Antibody Fv against a Bacillales mRNA interferase, swap by swap

The target is an mRNA interferase from Bacillales, possibly one domain of it: MKRGDVYLADLSPVKGSEQGGKRPVVIIQNNTGNKYSPTVIVAAITGKINKAKIPTHVEIDADTYHLDMDSVILLEQIRTIDKKRLLERLTNLSEEKMKEVDNALAISVDLHPLT

The starting antibody Fv, heavy chain variable domain (HC) then light (LC), each numbered sequentially as shown: VH: QVQLQESGPGLVKPSETLSLTCTVSGGVVDYPYLRWGWIRQPPGKGLEWIGSILGAGKTDYNPSLKSRVTISVDTSKNQFSLKMNSMTAADTAVYYCARVLRVGSKSLGGGISVRFLYWGQGTLVTVSS VL: QSALTQPPSVSGAPGQRVAISCTGSSAYFGGSIIVHWYQQLPRTAPKLLIYGNSKRLSGVPDRFSGSQSGTSASLVITGLQPEDEADYFCQSFISSLNAIVFGTGTKVTVL

Predicted structure:
Amino acid sequence: MKRGDVYLADLSPVKGSEQGGKRPVVIIQNNTGNKYSPTVIVAAITGKINKAKIPTHVEIDADTYHLDMDSVILLEQIRTIDKKRLLERLTNLSEEKMKEVDNALAISVDLHPLT
Amino acid sequence: QVQLQESGPGLVKPSETLSLTCTVSGGVVDYPYLRWGWIRQPPGKGLEWIGSILGAGKTDYNPSLKSRVTISVDTSKNQFSLKMNSMTAADTAVYYCARVLRVGSKSLGGGISVRFLYWGQGTLVTVSS
Amino acid sequence: QSALTQPPSVSGAPGQRVAISCTGSSAYFGGSIIVHWYQQLPRTAPKLLIYGNSKRLSGVPDRFSGSQSGTSASLVITGLQPEDEADYFCQSFISSLNAIVFGTGTKVTVL
């Protein structure tokens, strides 16, 4: 399991506006944590792409990344989950796509690059 | 990594029913939106798609085989299966199970792409008296 | 009648370029085609090599390339290596039949 991998995960139960059920997630945790921790930090992925765009959303092309439909990574829907919630590795994202994820994540948690 | 393994009899008598099972490891058969399929290859010949099934149970079959083919899922065993009735010598082939990806994407201009991501190692089925 | 036709065989010496055509029947394909390519080494299962006409699967050497024009596609191997000796199949989807079809197959021989 590495940062940038996309897994099918069981995110239930949830409350309110949280993204739940079995759905794709992207691993955003560093690879030292991925190797040694019983938990993993993920961002939810959705096929509902017609919402107004916000800077914490990253689009992923289904054909390029071996998914059944075009999807959006939601960097505002970050969870720490037990690795046992991970069901299957579906695909992995390119370095270029992960740079987009990094930028969206930084915005989501109010981190700014120093200049 | 998803791995697929075919199992079933290597010999079937003419007119009998073939029954094969594909066991999935590292993958989830009970997820309704993942798609699974069967392909065959007569010895020294090309590949023929038999059919596909979603985890939710919806099937698609090759029109030339549809009348004698049934594909099903067994979510409790993380397996999917092929039954083919009325076997003849022409059905002698290596049978593969596979993970199927059917893509609808804006980047395809409204087109549909279907491809086979992972394959089992195959099992030879011989039809002989 | 095959919906996707390939030459039965092509050959080349090590280091040479070979090309494999995949011709879609106009009876089944409109003005364009989306083709995937599989390599089948002797006594093994096929494996996906090129998808969406031209995209290499991770781990596939860049000497393999794919292209498409109209209802035809091509797989090109440059710098041919002995391990490239295999059968190669194109594959597409026929929307009007809701059917997956494979090409007739091409044996690549390294001389």
């Amino acid at each position: 399991m590495k940062r940038g991998d996309v897994y099918l995960a069981d995110l239930s139960p949830v409350k309110g506006s949280e993204q739940g059920g079995k759905r794709p997630v992207v691993i955003i945790q560093n690879n030292t944590g991925n190797k040694y921790s019983p938990t993993v930090i993920v961002a939810a992925i959705t096929g509902k792409i017609n919402k107004a765009k916000i800077p914490t959303h990253v689009e992923i092309d289904a054909d390029t990344y071996h998914l059944d439909m075009d999807s959006v990574i939601l960097l505002e829907q970050i969870r720490t989950i037990d690795k046992k919630r991970l069901l299957e590795r579906l695909t992995n994202l390119s370095e270029e796509k992960m740079k987009e994820v990094d930028n969206a994540l930084a915005i989501s948690v109010d981190l700014h690059p120093l200049t | 990594q998803v791995q697929l393994q075919e199992s079933g009899p290597g010999l079937v008598k003419p007119s009998e029913t073939l029954s094969l099972t594909c066991t999935v490891s590292g993958g989830v058969v009970d997820y309704p939106y993942l798609r699974w399929g069967w392909i065959r290859q007569p010895p020294g010949k090309g590949l023929e798609w038999i059919g596909s099934i979603l985890g939710a149970g919806k099937t698609d079959y090759n029109p030339s085989l549809k009348s004698r083919v049934t594909i099903s899922v067994d979510t409790s065993k993380n397996q999917f299966s092929l039954k083919m009735n009325s076997m003849t010598a022409a059905d002698t082939a290596v049978y593969y199970c596979a993970r199927v990806l059917r893509v609808g994407s804006k980047s395809l201009g409204g087109g549909i792409s279907v491809r086979f991501l992972y394959w089992g190692q195959g099992t030879l089925v011989t039809v002989s008296s | 009648q095959s919906a996707l036709t390939q030459p039965p065989s092509v050959s080349g010496a090590p280091g040479q370029r070979v090309a494999i055509s995949c011709t879609g029947s106009s009876a089944y394909f409109g003005g364009s085609i989306i083709v995937h390519w599989y390599q089948q080494l002797p006594r093994t299962a096929p494996k996906l090599l090129i998808y969406g006409n031209s995209k290499r699967l991770s781990g596939v050497p860049d000497r393999f390339s794919g292209s498409q024009s109209g209802t035809s596609a091509s797989l090109v191997i440059t710098g041919l290596q002995p391990e490239d000796e295999a059968d190669y199949f194109c594959q597409s989807f026929i929307s009007s039949l809701n059917a997956i079809v494979f090409g007739t197959g091409t044996k690549v021989t390294v001389l």

Nothing here was measured: the structures are computer models, and each verdict on binding is read from those models.

1. Step 1 makes the swap HC p.Lys106Arg, in CDR-H3, on the starting design, which is the first template. Predicted binding is about unchanged, so the template stays as it is. Lys106 gives a backbone H-bond to target Asp70. Arg106 keeps that bond and adds a salt bridge with target Glu59. The contacts don't explain why an extra charge pair brings no predicted gain.

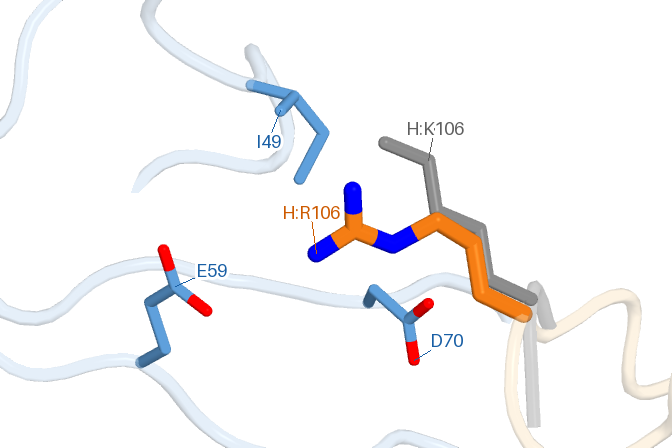
Close-up of HC p.Lys106Arg, old side chain gray and new one orange, with target Ile49, Glu59 and Asp70 in blue. The close-ups each come from a single predicted structure, whose polar contacts are dashed; some don't hold up in repeat predictions, and the text doesn't count them.

2. Step 2 tries HC p.Val103His, also in CDR-H3. It ranks worse than the template and is dropped. Val103 rests against target Ala62 and Asp63, and His103 still does. The losses are next door: the backbone-to-backbone H-bond between HC Gly104 and target Asp68, and the H-bond from HC Ser105 to target Asp70. A likely reason is that a polar ring suits this spot less well than a small nonpolar side chain.

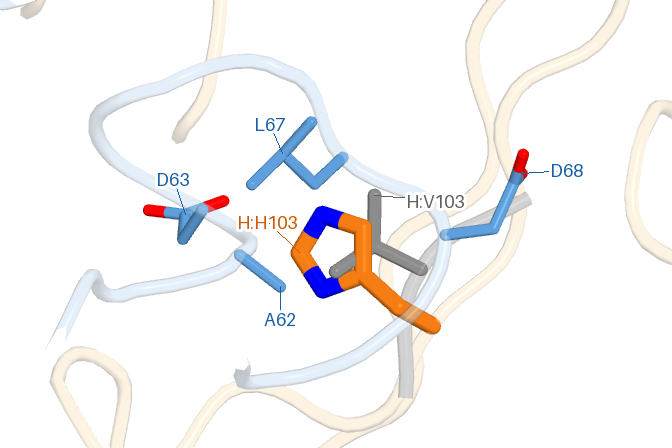
Close-up of HC p.Val103His with target Ala62, Asp63, Leu67 and Asp68.

3. Step 3 combines two CDR-H3 swaps, HC p.Arg102Thr and HC p.Arg115Thr. Predicted binding is far weaker, and neither is kept. In the template, Arg102 only grazes target Asp68, while Arg115 forms a salt bridge with target Asp63, an H-bond to that residue's backbone and another to target His66. The model can't place either threonine reliably against the target. Threonine has no charge to offer Asp63, which probably hurts, but this pair alone can't say how the damage divides.

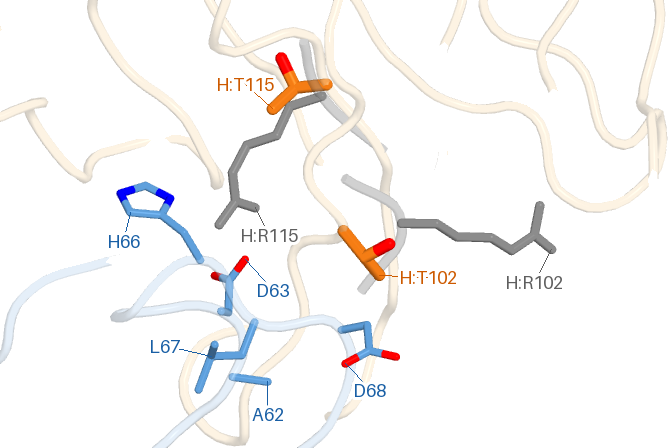
Close-up of HC p.Arg102Thr and HC p.Arg115Thr, laid onto the earlier design's pose, with target Ala62, Asp63, His66, Leu67 and Asp68.

4. Step 4 is HC p.Gly27Ala, in CDR-H1. The variant ranks worse, and the template keeps its glycine. Gly27 has only slight contact with target Glu88, and Ala27 touches that residue more fully. Meanwhile its neighbor HC Val28 loses both its contact with target Leu87 and its backbone H-bond to Glu88. Even one added methyl group may be enough to disturb the loop here.

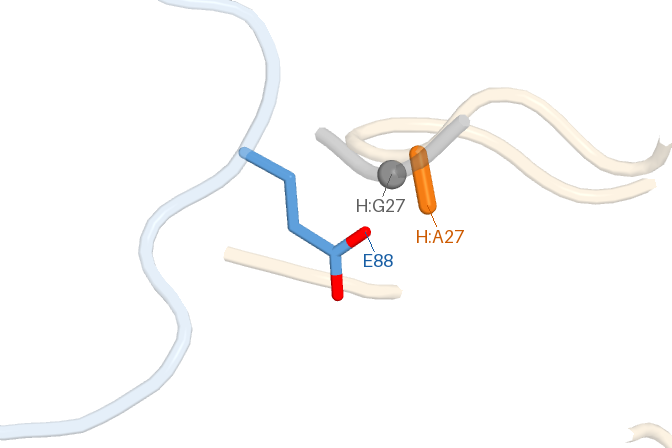
Close-up of HC p.Gly27Ala with target Glu88.

5. Step 5 swaps HC p.Gly104Arg, in CDR-H3. This one ranks better and becomes the new template. Gly104 shares a backbone-to-backbone H-bond with target Asp68, and Arg104 keeps it. No new contact from the arginine side chain shows up, so the contacts don't account for the gain. One plausible reading is general charge attraction, since target Asp61, Asp63, Asp68 and Asp70 make this area acidic.

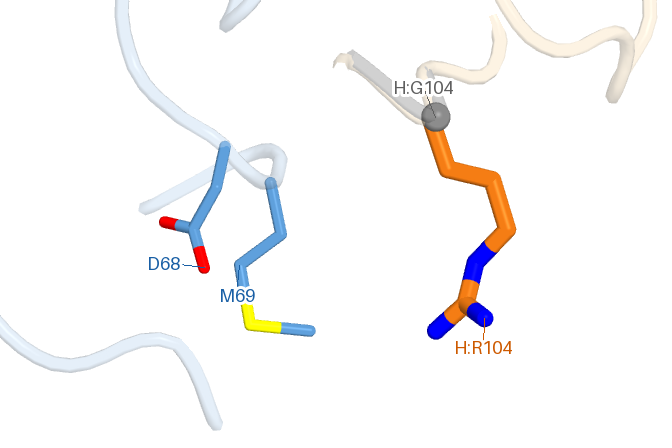
Close-up of HC p.Gly104Arg with target Asp68 and Met69.

6. Step 6 takes that template and makes HC p.Leu34Phe, in CDR-H1. Predicted binding is stronger again, and Phe34 is carried forward. Leu34 has only light contact with target Leu8, Glu88 and Leu90; Phe34 sits firmly against all three. HC Tyr33 now reaches target Asp68 and Met69, and HC Val103 reaches Asp68. In exchange, the HC Val2 contact with Glu88, the Arg104 backbone bond to Asp68 and the HC Ser105 H-bond to target Asp61 disappear. The larger aromatic ring probably covers the nonpolar leucines better.

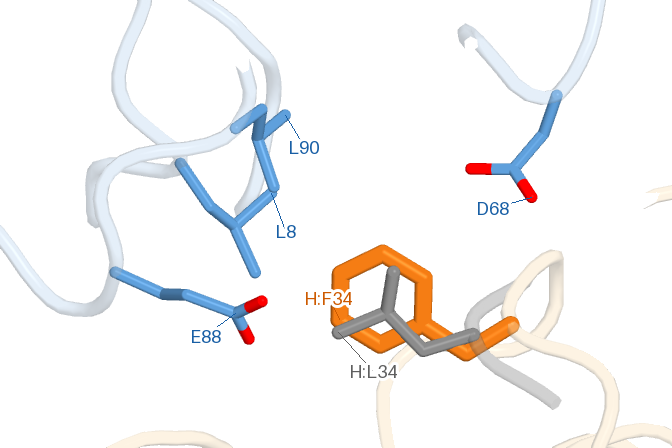
Close-up of HC p.Leu34Phe with target Leu8, Asp68, Glu88 and Leu90.

7. Step 7 is HC p.Leu117Tyr, near the end of CDR-H3. It ranks far worse, so Leu117 stays. Both leucine and tyrosine have only slight contact with target His66. The variant even gains contacts elsewhere, from HC Val2 to target Glu88 and from LC Leu57 to His66. The listed contacts therefore don't explain the drop; tyrosine's extra size or its polar hydroxyl may fit poorly here.

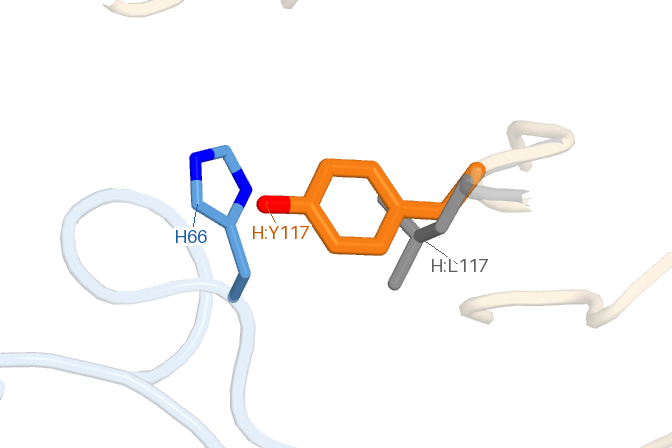
Close-up of HC p.Leu117Tyr with target His66.

8. Step 8 returns to CDR-H1 with HC p.Gly27Met. Predicted binding is much weaker than the template's, and the swap is rejected. Gly27 lightly touches target Leu87 and Glu88, whereas Met27 sits squarely on Glu88. Around it, the salt bridge between HC Asp30 and target Lys22 is lost, and HC Arg99 trades its salt bridge with Glu88 for one with target Asp68. Val103 also loses Asp68, though HC Lys106 and Ser107 gain H-bonds to target Asp70 and Asp61. The long side chain is probably too big for this position.

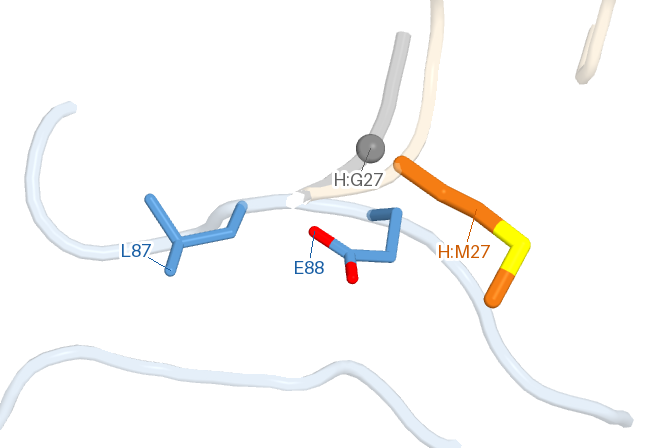
Close-up of HC p.Gly27Met with target Leu87 and Glu88.

9. Step 9 swaps HC p.Tyr118Phe, in CDR-H3. The result ranks worse, and the tyrosine is retained. Tyr118 only just reaches target Leu90, and Phe118 has no lasting contact with the target. Tyr33 and Val103 lose their contacts with target Asp68, while Val2 regains Glu88 and Arg104 regains its backbone bond to Asp68. Ser105 exchanges an H-bond to target Asp63 for one to Asp61. The swap removes only a hydroxyl, so that group seems to matter, though the contacts don't show how.

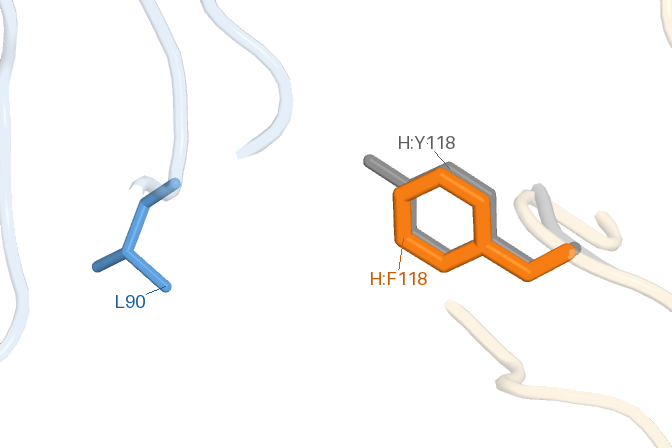
Close-up of HC p.Tyr118Phe with target Leu90.

10. Step 10 repeats HC p.Gly27Ala, this time on the template carrying Arg104 and Phe34. It ranks far worse here, and Gly27 remains. Gly27 lightly touches target Leu87 and Glu88; Ala27 keeps only the light touch on Glu88. The salt bridge from Asp30 to target Lys22 is lost as well. As with the methionine, a side chain at this position seems to upset the rest of the loop.

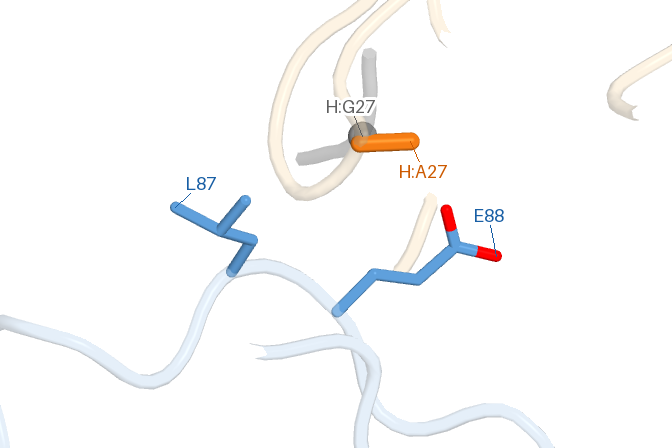
Close-up of HC p.Gly27Ala with target Leu87 and Glu88.

11. Step 11 is HC p.Phe34Ile, in CDR-H1. Predicted binding is weaker, so Phe34 holds its place. The phenylalanine lies against target Leu8, Glu88 and Leu90, but Ile34 has only slight contact with the last two. Tyr33 lets go of target Asp68 and Met69, and Val103 of Asp68. Val2, Val28 and Arg104 pick up contacts without making up the difference. Isoleucine is nonpolar too, so the ring's size is the likelier advantage.

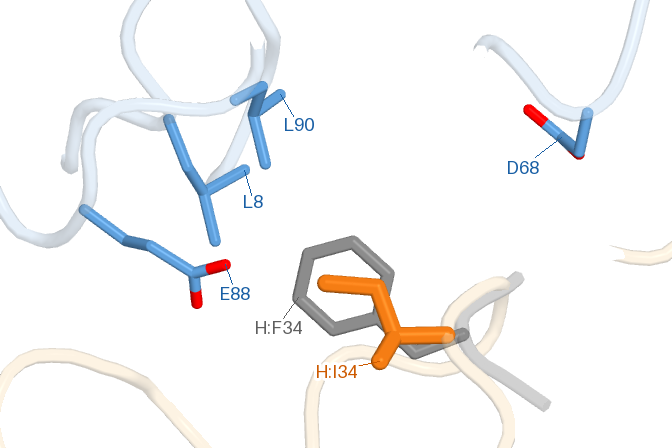
Close-up of HC p.Phe34Ile with target Leu8, Asp68, Glu88 and Leu90.

12. Step 12 makes HC p.Val103Thr, in CDR-H3. It ranks far worse than the template and goes no further. Val103 touches target Ala62, Asp63 and Asp68, while Thr103 keeps only Ala62. A regained contact between Val2 and target Glu88 doesn't compensate. Threonine is close to valine in size, so its added polarity is the likely problem, which also fits the histidine result.

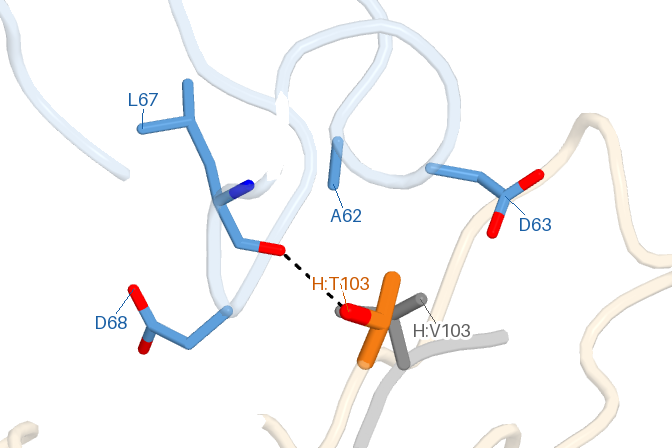
Close-up of HC p.Val103Thr with target Ala62, Asp63, Leu67 and Asp68.

13. Step 13 tries HC p.Asp30Glu, in CDR-H1. The variant comes out weaker in predicted binding, and Asp30 stays. Both acids form a salt bridge with target Lys22. What changes is nearby: Tyr33 loses target Asp68 and Met69, and Val103 loses Asp68, although Val2, Val28 and Arg104 gain contacts. The charge is the same, so glutamate's extra length may be what this loop tolerates badly.

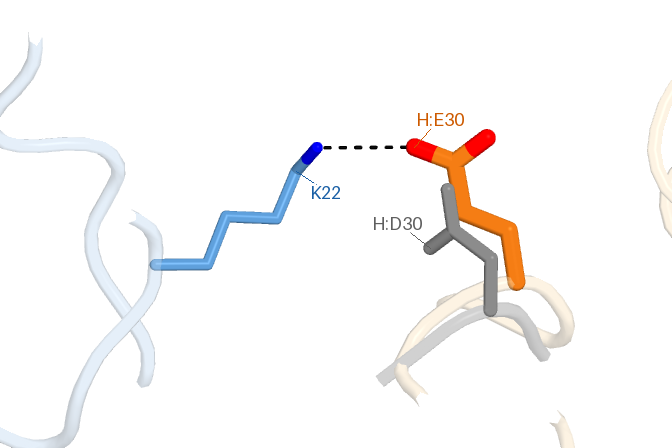
Close-up of HC p.Asp30Glu with target Lys22.

14. Step 14 swaps HC p.Arg115Ser, in CDR-H3, on its own. It ranks far worse, and the arginine is kept. Arg115 holds target Asp63 through a salt bridge and an H-bond to its backbone, and also bonds to target His66. The model finds no reliable placement for Ser115. Serine is short and uncharged, so it can't replace the salt bridge. This shows that losing Arg115 is costly by itself, though step 3 was run on an earlier template.

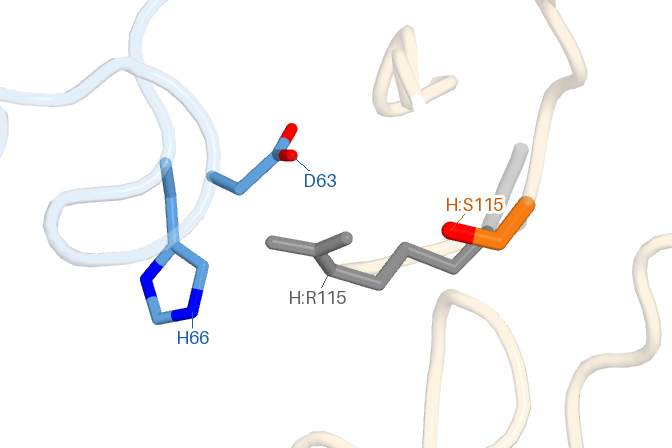
Close-up of HC p.Arg115Ser with target Asp63 and His66.

15. Step 15 is HC p.Asp30Gly, in CDR-H1. It ranks worse, leaving the template unchanged. Asp30's salt bridge with target Lys22 is gone, and Gly30 makes no lasting contact. Tyr33 and Val103 also lose target Asp68, while Val2 and Arg104 gain contacts and Ser105 moves its H-bond from target Asp63 to Asp61. Losing the negative charge opposite a lysine is the simplest explanation.

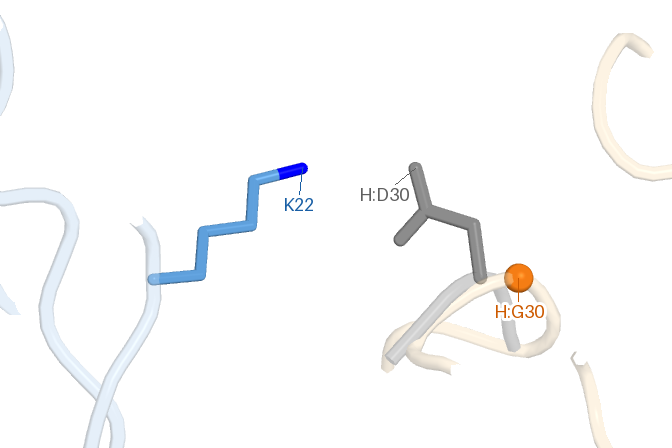
Close-up of HC p.Asp30Gly with target Lys22.

16. Step 16 pairs HC p.Gly55Ser, in CDR-H2, with LC p.Leu57Gln, in CDR-L2. Together they rank better, and both enter the template. Neither Gly55 nor Ser55 has lasting contact with the target. LC Leu57 only brushes target His66, whereas Gln57 forms an H-bond to it. Val2 regains Glu88, and Val28 and Asp30 gain backbone H-bonds to target Glu88 and Lys22. A polar side chain facing histidine is a sensible source of gain, but the two swaps were never separated.

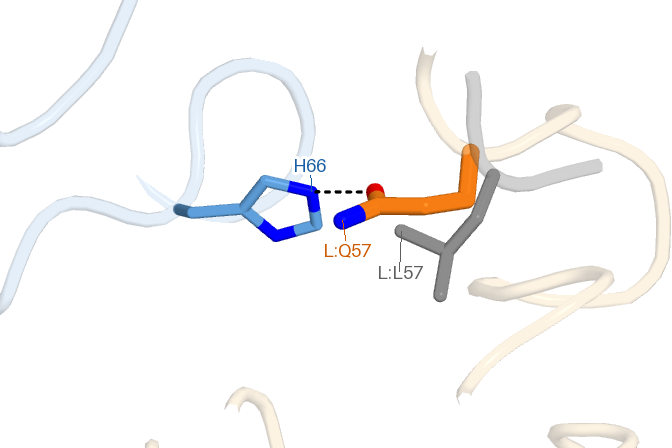
Close-up of LC p.Leu57Gln with target His66.

17. Step 17 pairs HC p.Pro32Ile, in CDR-H1, with LC p.Ser32Gly, in CDR-L1. The predictions show no real change, and neither swap is adopted. None of the four side chains, old or new, has lasting contact with the target. Arg104 and Ser105 gain H-bonds, but Val103 loses target Asp68 and Ser105 loses Asp63. With both positions away from the interface, a flat result is unsurprising.

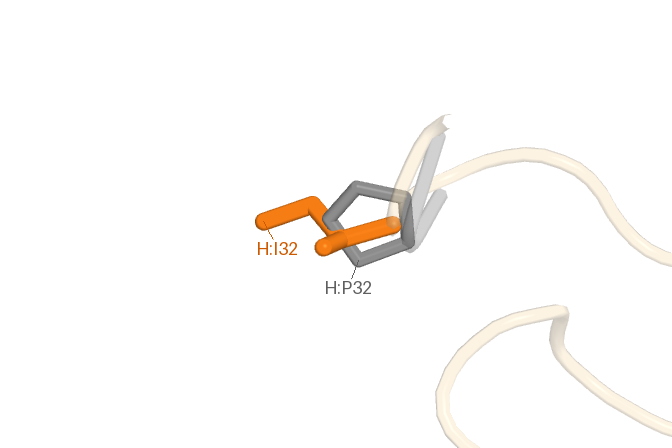
Close-up of HC p.Pro32Ile, with no target residue near enough to be drawn.

The overall best is the template from step 16, carrying HC p.Gly104Arg, HC p.Leu34Phe, HC p.Gly55Ser and LC p.Leu57Gln. It ranks far better than the starting design: VH: QVQLQESGPGLVKPSETLSLTCTVSGGVVDYPYFRWGWIRQPPGKGLEWIGSILSAGKTDYNPSLKSRVTISVDTSKNQFSLKMNSMTAADTAVYYCARVLRVRSKSLGGGISVRFLYWGQGTLVTVSS VL: QSALTQPPSVSGAPGQRVAISCTGSSAYFGGSIIVHWYQQLPRTAPKLLIYGNSKRQSGVPDRFSGSQSGTSASLVITGLQPEDEADYFCQSFISSLNAIVFGTGTKVTVL

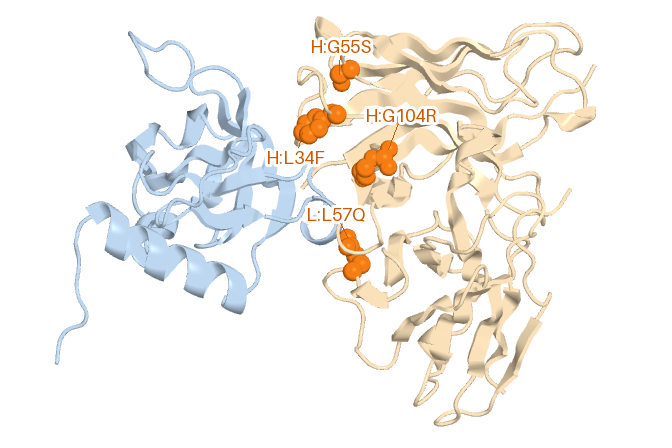
The whole final complex, target pale blue and binder pale orange, with the side chains that differ from the start as orange spheres.

What does this target want from a binder? The predictions favor a large aromatic at HC 34, against target Leu8, Glu88 and Leu90; phenylalanine outranks both leucine and isoleucine. They favor a long, positively charged side chain at HC 115 to hold target Asp63, and the short, uncharged replacements do badly. HC 103 wants a small nonpolar residue, with valine ahead of histidine and threonine.

At HC 30, aspartate suits target Lys22. Glycine loses the charge, and glutamate keeps it but still ranks worse. HC 27 should stay glycine, since alanine and methionine both rank lower. Leucine at HC 117 and tyrosine at HC 118 are also best left alone, though only one replacement was tried at each and the contacts don't fully explain either result.

Arginine at HC 104 helps in the predictions, perhaps through the acidic surroundings, without a clear side-chain contact. Glutamine at LC 57 looks useful facing target His66, but its share of the gain can't be separated from that of serine at HC 55. Finally, more contacts don't guarantee a better rank: the extra salt bridge in step 1 brought nothing, and several weaker variants gained contacts in one place while losing them in another.